Researcher: The target is small ribosomal subunit protein bS6.

Target sequence: MALRNYEVTYILDPTLGDDAVEGLKEKFSQNVSSAGGEIQDIKSWGKRRLAYELNGRLEGIYVTMRFDSDTGTAAELRRIMGLSDEVMRSMFVRTN

Starting minibinder: DEVEEVIEEAESNPYALAIVVKAKEKGNISLETFGLLLDMLGVDVSKLKSDEEYYEVFRIVYRRGKEIVEENGEDIEVEITK

Computed backbone of the complex, before any changes:
Amino acid sequence: MALRNYEVTYILDPTLGDDAVEGLKEKFSQNVSSAGGEIQDIKSWGKRRLAYELNGRLEGIYVTMRFDSDTGTAAELRRIMGLSDEVMRSMFVRTN
Amino acid sequence: DEVEEVIEEAESNPYALAIVVKAKEKGNISLETFGLLLDMLGVDVSKLKSDEEYYEVFRIVYRRGKEIVEENGEDIEVEITK
């Protein structure tokens, strides 16, 4: 199973408390690692002003996670994030 | 000129330009999505105040990004959700 290099930046609802944010970061990283992927880095940017309003919000909590996984694992994570009300947007980039 | 400053910042990172091109080729992106994409790539877009300014930045960034992608053949895929 070939591993690909992925980076996802996701924007969370700014009203989330720190514990909720950490729980989501752990949930998403576990989706990757439990499927055989490898987490390379998780970078929290904190709350940032948005370029455009999202879901009635002018701010969002930015997180970037770099990971290696097969394409199926990345697709499933994208699906899970899309179903998560807390995730306002995500951008997946594959570089290999 | 605020537009020119944003363009210069985006052009200083050819990787960001390639990502913009690949995102557009994947499907239609709104000016909202374009602004978010630049923001997620670290380009300061807070100076842009109107859809017209965002569109002008997009037009130039996309054109120059296409030149880079055609010259270098980047193997990048981008997916934007929601």

Modeller: Every structure and outcome here is computed by prediction, and none is measured in an experiment.

Researcher: Take D39E+M40L, in the binder's third helix. Asp39 forms a salt bridge with target Arg48 and a hydrogen bond with Tyr62, while Met40 lies against the target's Thr9, Ile11, Ser90 and Met91.

Modeller: This is expected to hurt, so the starting design stays. The mutant cannot be placed reliably on the target, leaving no contacts to explain why.

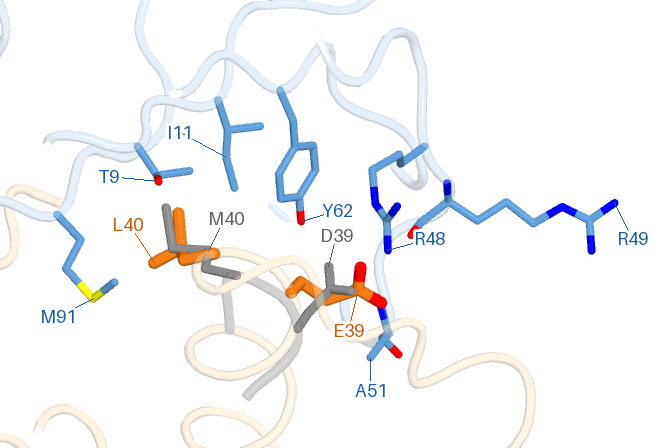
D39E+M40L near target Thr9, Ile11, Arg48, Tyr62 and Met91, with old side chains gray, new ones orange and target residues blue. Dashes in these pictures mark polar contacts in a single prediction; the description keeps to bonds found in a majority of the models.

Researcher: What about Y15K+T81S? Tyr15, in the binder's second helix, rests on target Thr95. Thr81, in its strand, pairs backbone to backbone with target Ser90.

Modeller: The pair is expected to help and becomes the incumbent, the design to beat. Ser81 preserves the pairing, while Lys15 only grazes Thr95. Tyrosine's packing seems dispensable, but the contacts don't explain the gain.

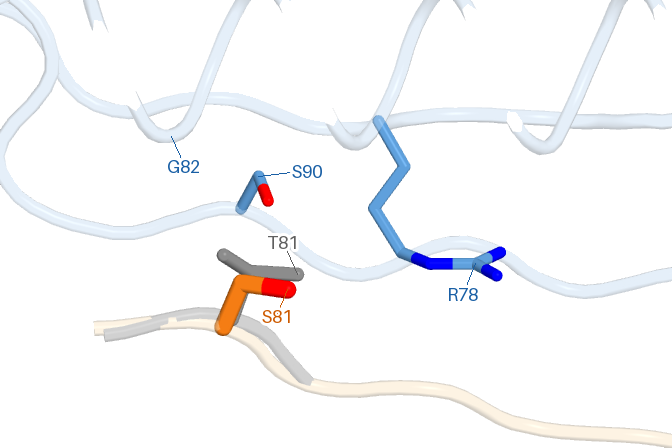
T81S beside target Arg78, Gly82 and Ser90.

Researcher: And L36D+D39Q, in the third helix? Leu36 skims target Ala51, Tyr62 and Arg89, and Asp39 holds target Arg48 and Tyr62.

Modeller: Expected to help, and both mutations carry forward. Asp36 forms a salt bridge with Arg89, which also gains contacts from binder Thr33 and Met40. Gln39 hydrogen-bonds to Arg48 and the backbone of target Arg49. The acid may be better placed at 36, and an amide can donate bonds that a carboxylate cannot, though the two effects aren't separable.

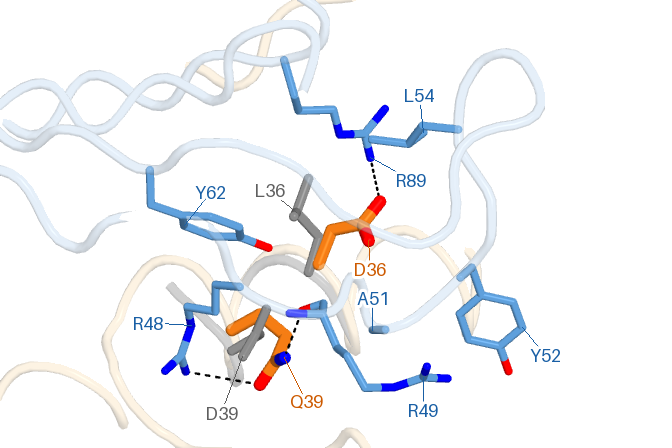
L36D+D39Q among target Arg48, Arg49, Ala51, Tyr62 and Arg89.

Researcher: How does K82R fare? The binder's terminal Lys82 hydrogen-bonds to the backbones of target Gly82, Ser84 and Val87, and lies against Met88.

Modeller: No real change is expected, and lysine stays. Arg82 loses those bonds and just brushes target Met88 and Arg89. Positive charge may matter more here than the exact contacts.

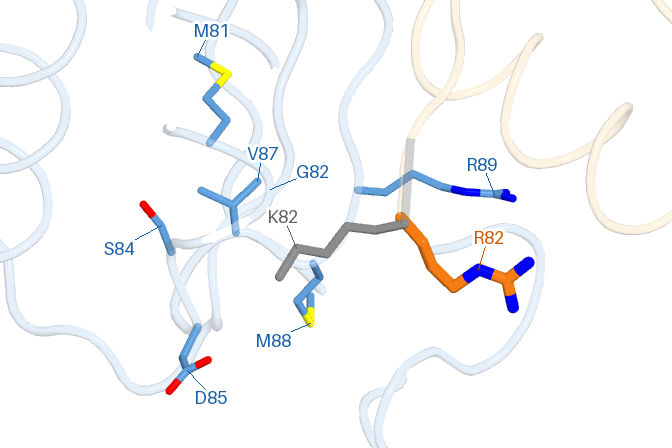
K82R near target Gly82, Ser84, Val87 and Met88.

Researcher: Then D44Q+K82A? Asp44, in a binder loop, hardly reaches target Arg48, and Lys82 has those same backbone bonds.

Modeller: That is expected to hurt. Gln44 remains peripheral, Ala82 cannot make lysine's bonds, and binder Gln39 loses one to Arg48. Removing the terminal side chain's charge is a plausible cause, though not an isolated one.

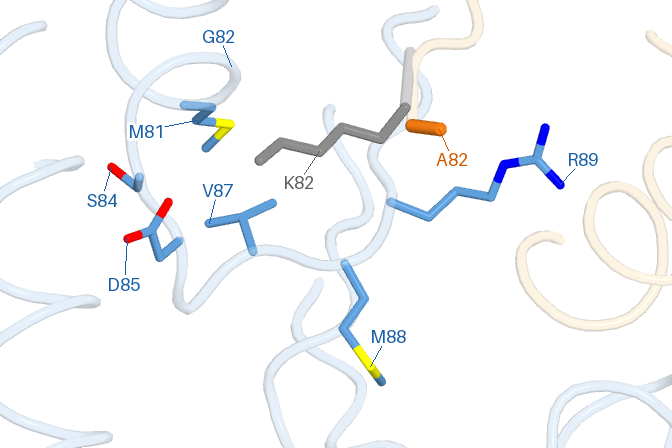
K82A near target Gly82, Ser84, Val87 and Met88.

Researcher: Consider L37F+E77F. Leu37, in the third helix, sits against target Met91. Glu77, in the binder's strand, has a backbone bond and a salt bridge with target Arg94.

Modeller: It is expected to hurt badly, and no dependable bound arrangement emerges. A ring at 37 might crowd Met91, and phenylalanine at 77 cannot form a salt bridge, but both explanations are conjecture.

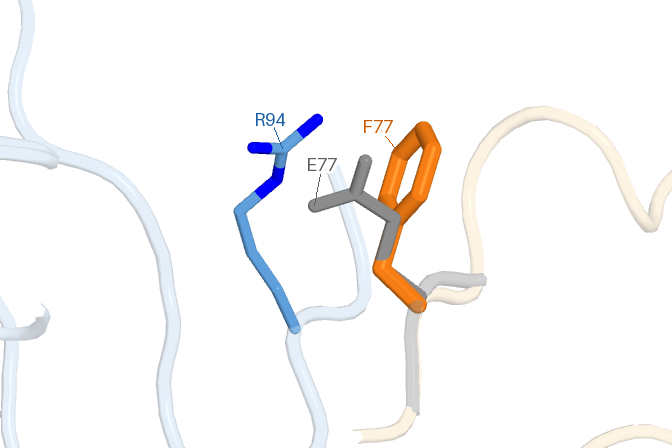
E77F beside target Arg94.

Researcher: What of E32L+G35L, in the same helix? Glu32 leans on target Tyr52, and Gly35 scarcely meets target Ala51.

Modeller: The two leucines are expected to hurt. Leu32 still meets Tyr52 and Leu35 adds little, while binder Thr33 and Gln39 lose hydrogen bonds to target Arg89 and Arg48. The bulk may nudge the helix away from its polar partners.

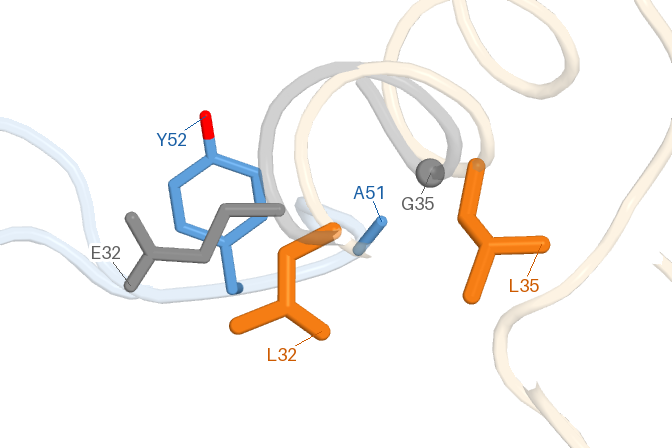
E32L+G35L beside target Ala51 and Tyr52.

Researcher: Now L37K+D75A. Leu37 contacts target Met91, and Asp75, in the loop before the binder's strand, forms a salt bridge with target Arg94.

Modeller: Expect this to hurt severely. The complex is too uncertain to read, but putting a charge on a hydrophobic contact and removing a salt bridge could each contribute.

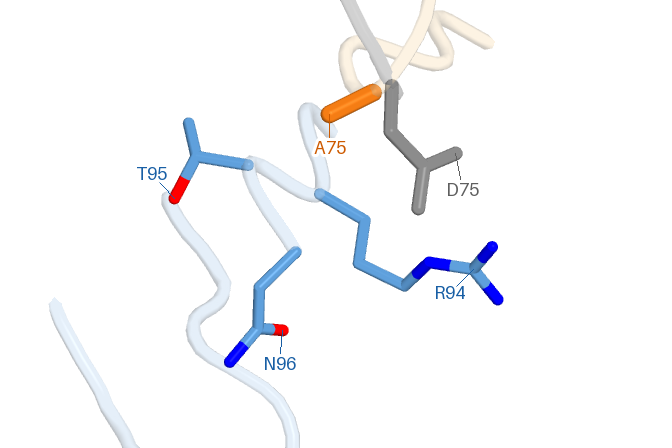
D75A near target Arg94, Thr95 and Asn96.

Researcher: And K15R+Q39D? In the incumbent, Lys15 bridges to target Glu7, while Gln39 bonds to target Arg48 and Arg49 and touches Ala51 and Tyr62.

Modeller: This is expected to hurt a great deal. Arg15 keeps the bridge, but Asp39 holds only Tyr62, and binder Thr33 and Tyr54 lose hydrogen bonds too. That points toward position 39, where both acids seem to suit less well than glutamine, although arginine may share the blame.

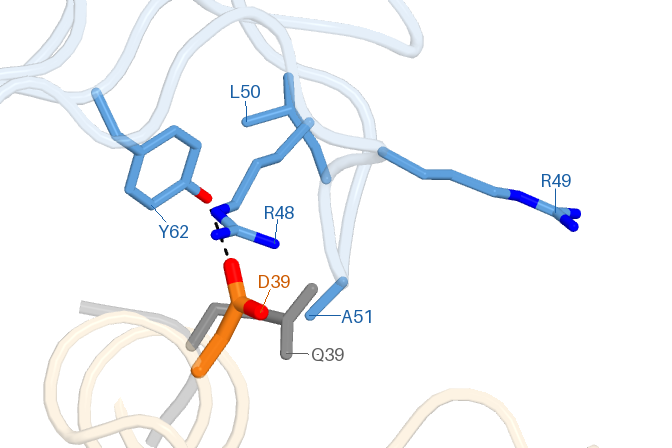
Q39D among target Arg48, Arg49, Ala51 and Tyr62.

Researcher: What happens with I76Q+E79L? The binder's loop residue Ile76 brushes target Val93 and Arg94. Glu79, in the strand, bridges to target Arg78 and pairs with the backbone of Phe92.

Modeller: It is expected to hurt considerably. Leu79 retains the pairing and still touches Arg78, but the salt bridge is gone. Gln76 stays marginal. The lost charge is a likely factor, though isoleucine might also support the binder's own fold.

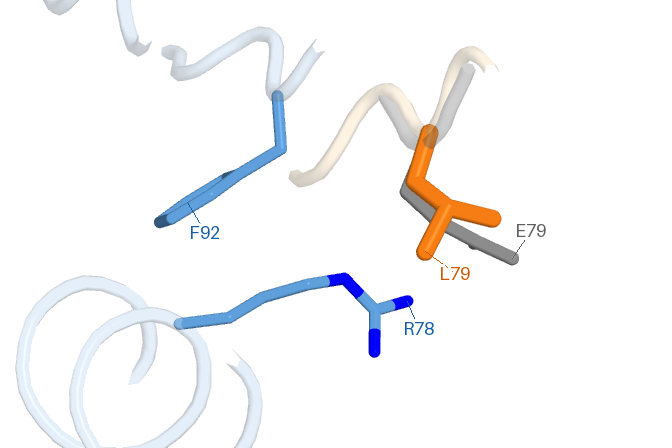
E79L beside target Arg78 and Phe92.

Researcher: Take G42I+V43W, in the loop after the third helix. Both original residues lightly touch target Arg48, and Gly42 also skims target Trp45.

Modeller: They are expected to hurt. Ile42 gains packing against Trp45 and Trp43 adds little, but binder Gln39 loses its bonds to Arg48, and binder Val45 leaves target Ala51. Bulkier residues may distort this turn.

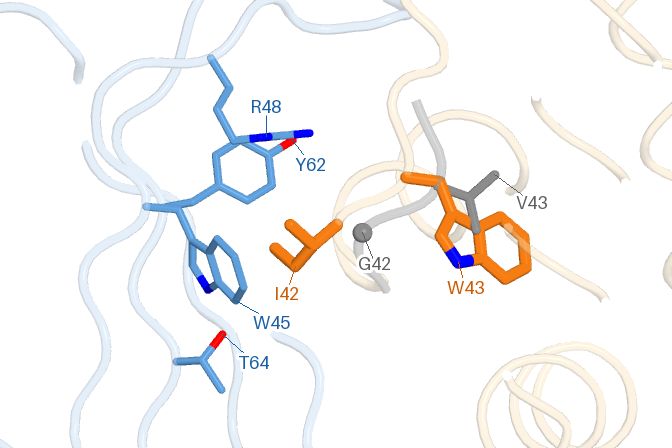
G42I+V43W near target Trp45, Arg48 and Tyr62.

Researcher: How about L37Y+K82E? Leu37 rests on target Met91, and Lys82 bonds to the target's backbone at Gly82, Ser84 and Val87.

Modeller: The combination is expected to hurt heavily. Tyr37 finds no consistent partner, and Glu82 trades the backbone bonds for a salt bridge with target Arg89. Binder Thr33 and Gln39 also lose contacts, suggesting that the helix sits differently.

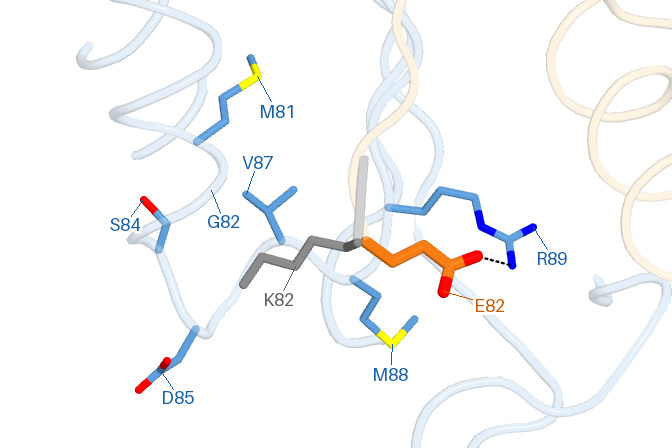
K82E near target Gly82, Ser84, Val87 and Arg89.

Researcher: Then D75L+S81V? Asp75 bridges to target Arg94, and Ser81 pairs with the backbone of target Ser90.

Modeller: These are expected to hurt. Val81 keeps the pairing and adds contact with target Arg78, but Leu75 merely brushes the target's last three residues. The missing salt bridge is the more evident cost.

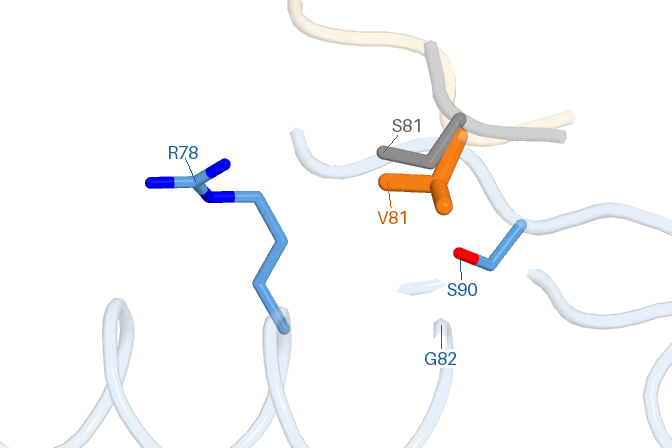
S81V beside target Arg78, Gly82 and Ser90.

Researcher: What about Y54F+E77D? Tyr54, in the binder's fourth helix, lies on target Tyr52 and hydrogen-bonds to Ala51's backbone. Glu77 has its backbone bond and salt bridge with target Arg94.

Modeller: This is expected to make little difference, so the incumbent stands. Phe54 keeps the packing without the hydrogen bond, and Asp77 keeps the backbone bond without the bridge. Neither lost interaction looks essential, perhaps partly because 77 remains acidic.

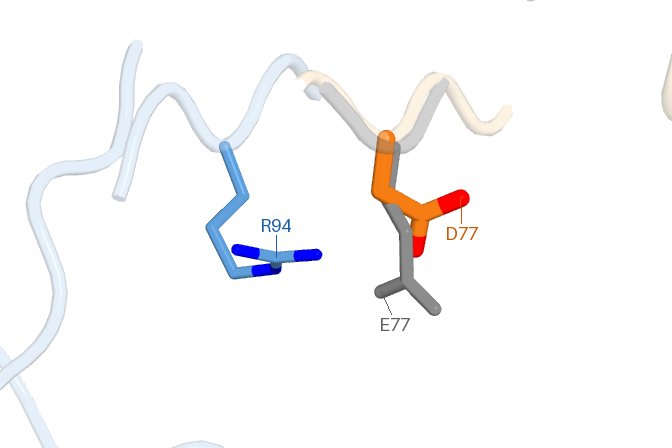
E77D beside target Arg94.

Researcher: And D75T alone, at the loop aspartate that bridges to target Arg94?

Modeller: It is expected to hurt. Thr75 bonds to the backbone of target Thr95 instead, and binder Glu79 loses its bridge to target Arg78. Together with the alanine and leucine mutants, this suggests that 75 needs its negative charge.

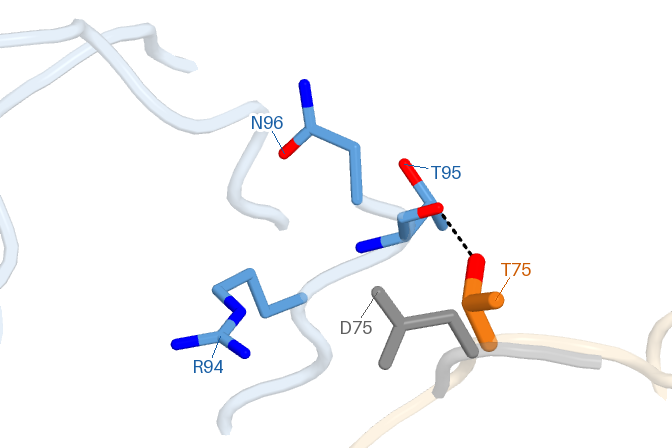
D75T near target Arg94, Thr95 and Asn96.

Researcher: What does E32K do? Glu32, in the third helix, lies against target Tyr52.

Modeller: It is expected to help, and Lys32 joins the incumbent. It still lies on Tyr52, while binder Asp51 loses its bond to that tyrosine and Glu79 its bridge to target Arg78. The contacts don't explain the gain. Lysine might suit the aromatic ring or the nearby target Glu53, although target Arg89 is close too.

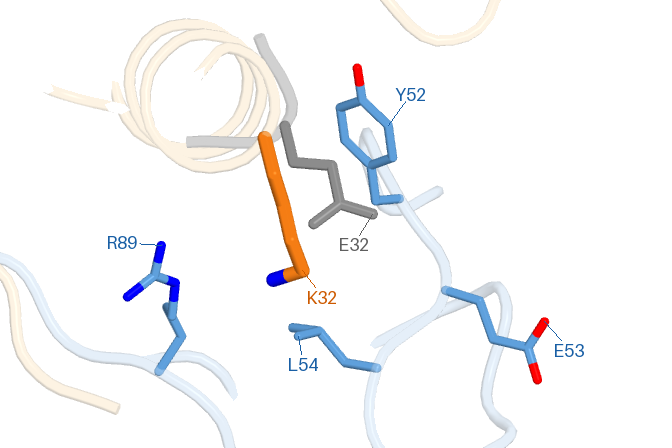
E32K near target Tyr52, Glu53, Leu54 and Arg89.

Researcher: Consider L37I+L41R. Both leucines sit in the third helix and touch target Met91.

Modeller: The pair is expected to help and is carried forward. Both new residues keep Met91, and Arg41 adds a salt bridge to target Glu7. Binder Asp51 and Glu79 recover their lost bonds. Arginine's long chain can plausibly pack while its tip reaches the acid, and isoleucine preserves leucine's size and hydrophobicity, but neither can take sole credit.

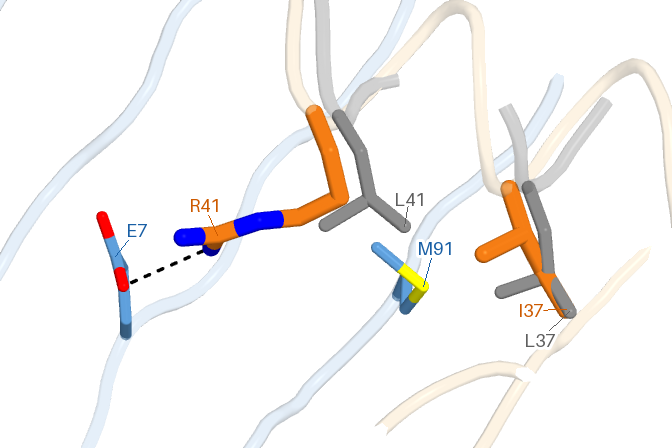
L37I+L41R beside target Glu7 and Met91.

Researcher: How about E77P+E79F, in the strand? The glutamates bridge to target Arg94 and Arg78 respectively, and pair with the backbones of Arg94 and Phe92.

Modeller: That is expected to hurt sharply. The backbone pairing survives and Phe79 lies against Arg78 and Phe92, but both bridges vanish, as does binder Asp75's. Hydrophobic contact apparently cannot replace charge pairing here, and proline may also strain the strand.

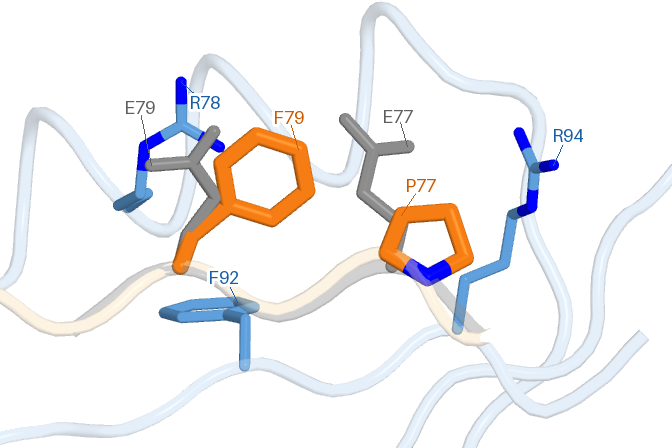
E77P+E79F beside target Arg78, Phe92 and Arg94.

Researcher: And K82E by itself? Lys82 still bonds to the backbones of target Gly82, Ser84 and Val87.

Modeller: It is expected to hurt, so lysine stays. Glu82 only grazes target Met88 and Arg89. Arginine also loses these bonds yet is tolerated, which suggests that this cluster of backbone carbonyls prefers a positive charge.

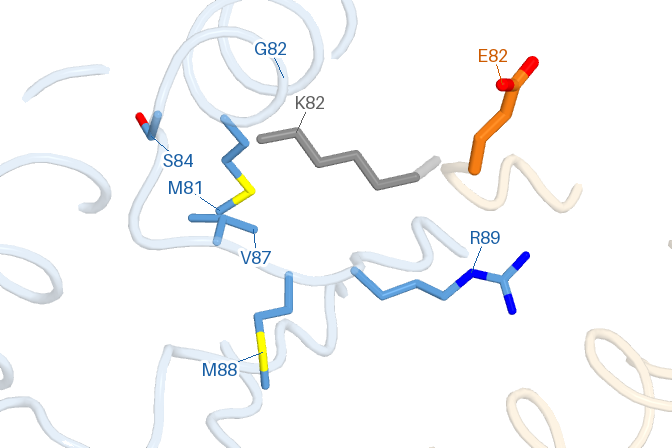
K82E near target Gly82, Ser84, Val87 and Met88.

Researcher: Which design is best overall?

Modeller: The incumbent, carrying Y15K+E32K+L36D+L37I+D39Q+L41R+T81S. It is predicted to be far better than the start, with a confidently modelled interface.

Its sequence is: DEVEEVIEEAESNPKALAIVVKAKEKGNISLKTFGDILQMRGVDVSKLKSDEEYYEVFRIVYRRGKEIVEENGEDIEVEISK

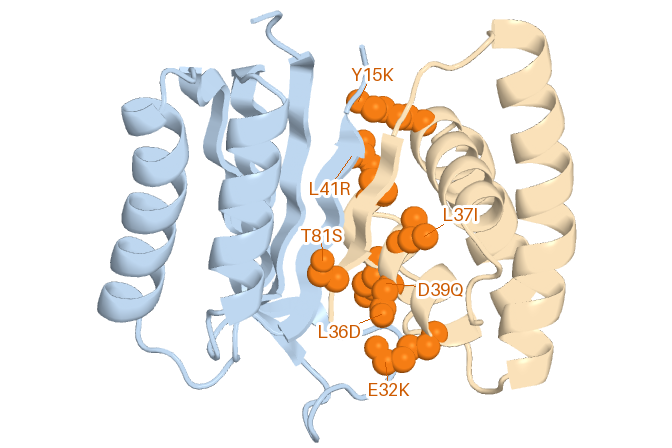
The whole final complex, with the target pale blue, the binder pale orange and side chains that differ from the start as orange spheres.

Researcher: What does this target want from a binder?

Modeller: The predictions favor a strand paired with the target's Ser90, Phe92 and Arg94, beside a helix covering its sheet. Binder Ile37, Met40, Val78 and Ile80 supply hydrophobic contact around target Met91, and 37 appears to need a medium-sized aliphatic side chain.

Around that core they favor acids at binder positions 36, 75, 77 and 79, facing target Arg89, Arg94 and Arg78. They also favor glutamine at 39 for target Arg48 and Arg49, arginine at 41 for target Glu7, lysine at 32 against target Tyr52, and a positive residue at 82.

They disfavor rings or lysine at binder position 37, acids at 39 or 82, stripping the acids from 75 and 79, and added bulk at 35, 42 and 43. Only the preferences at 32, 75 and 82 rest on single mutations, so the others are less certain.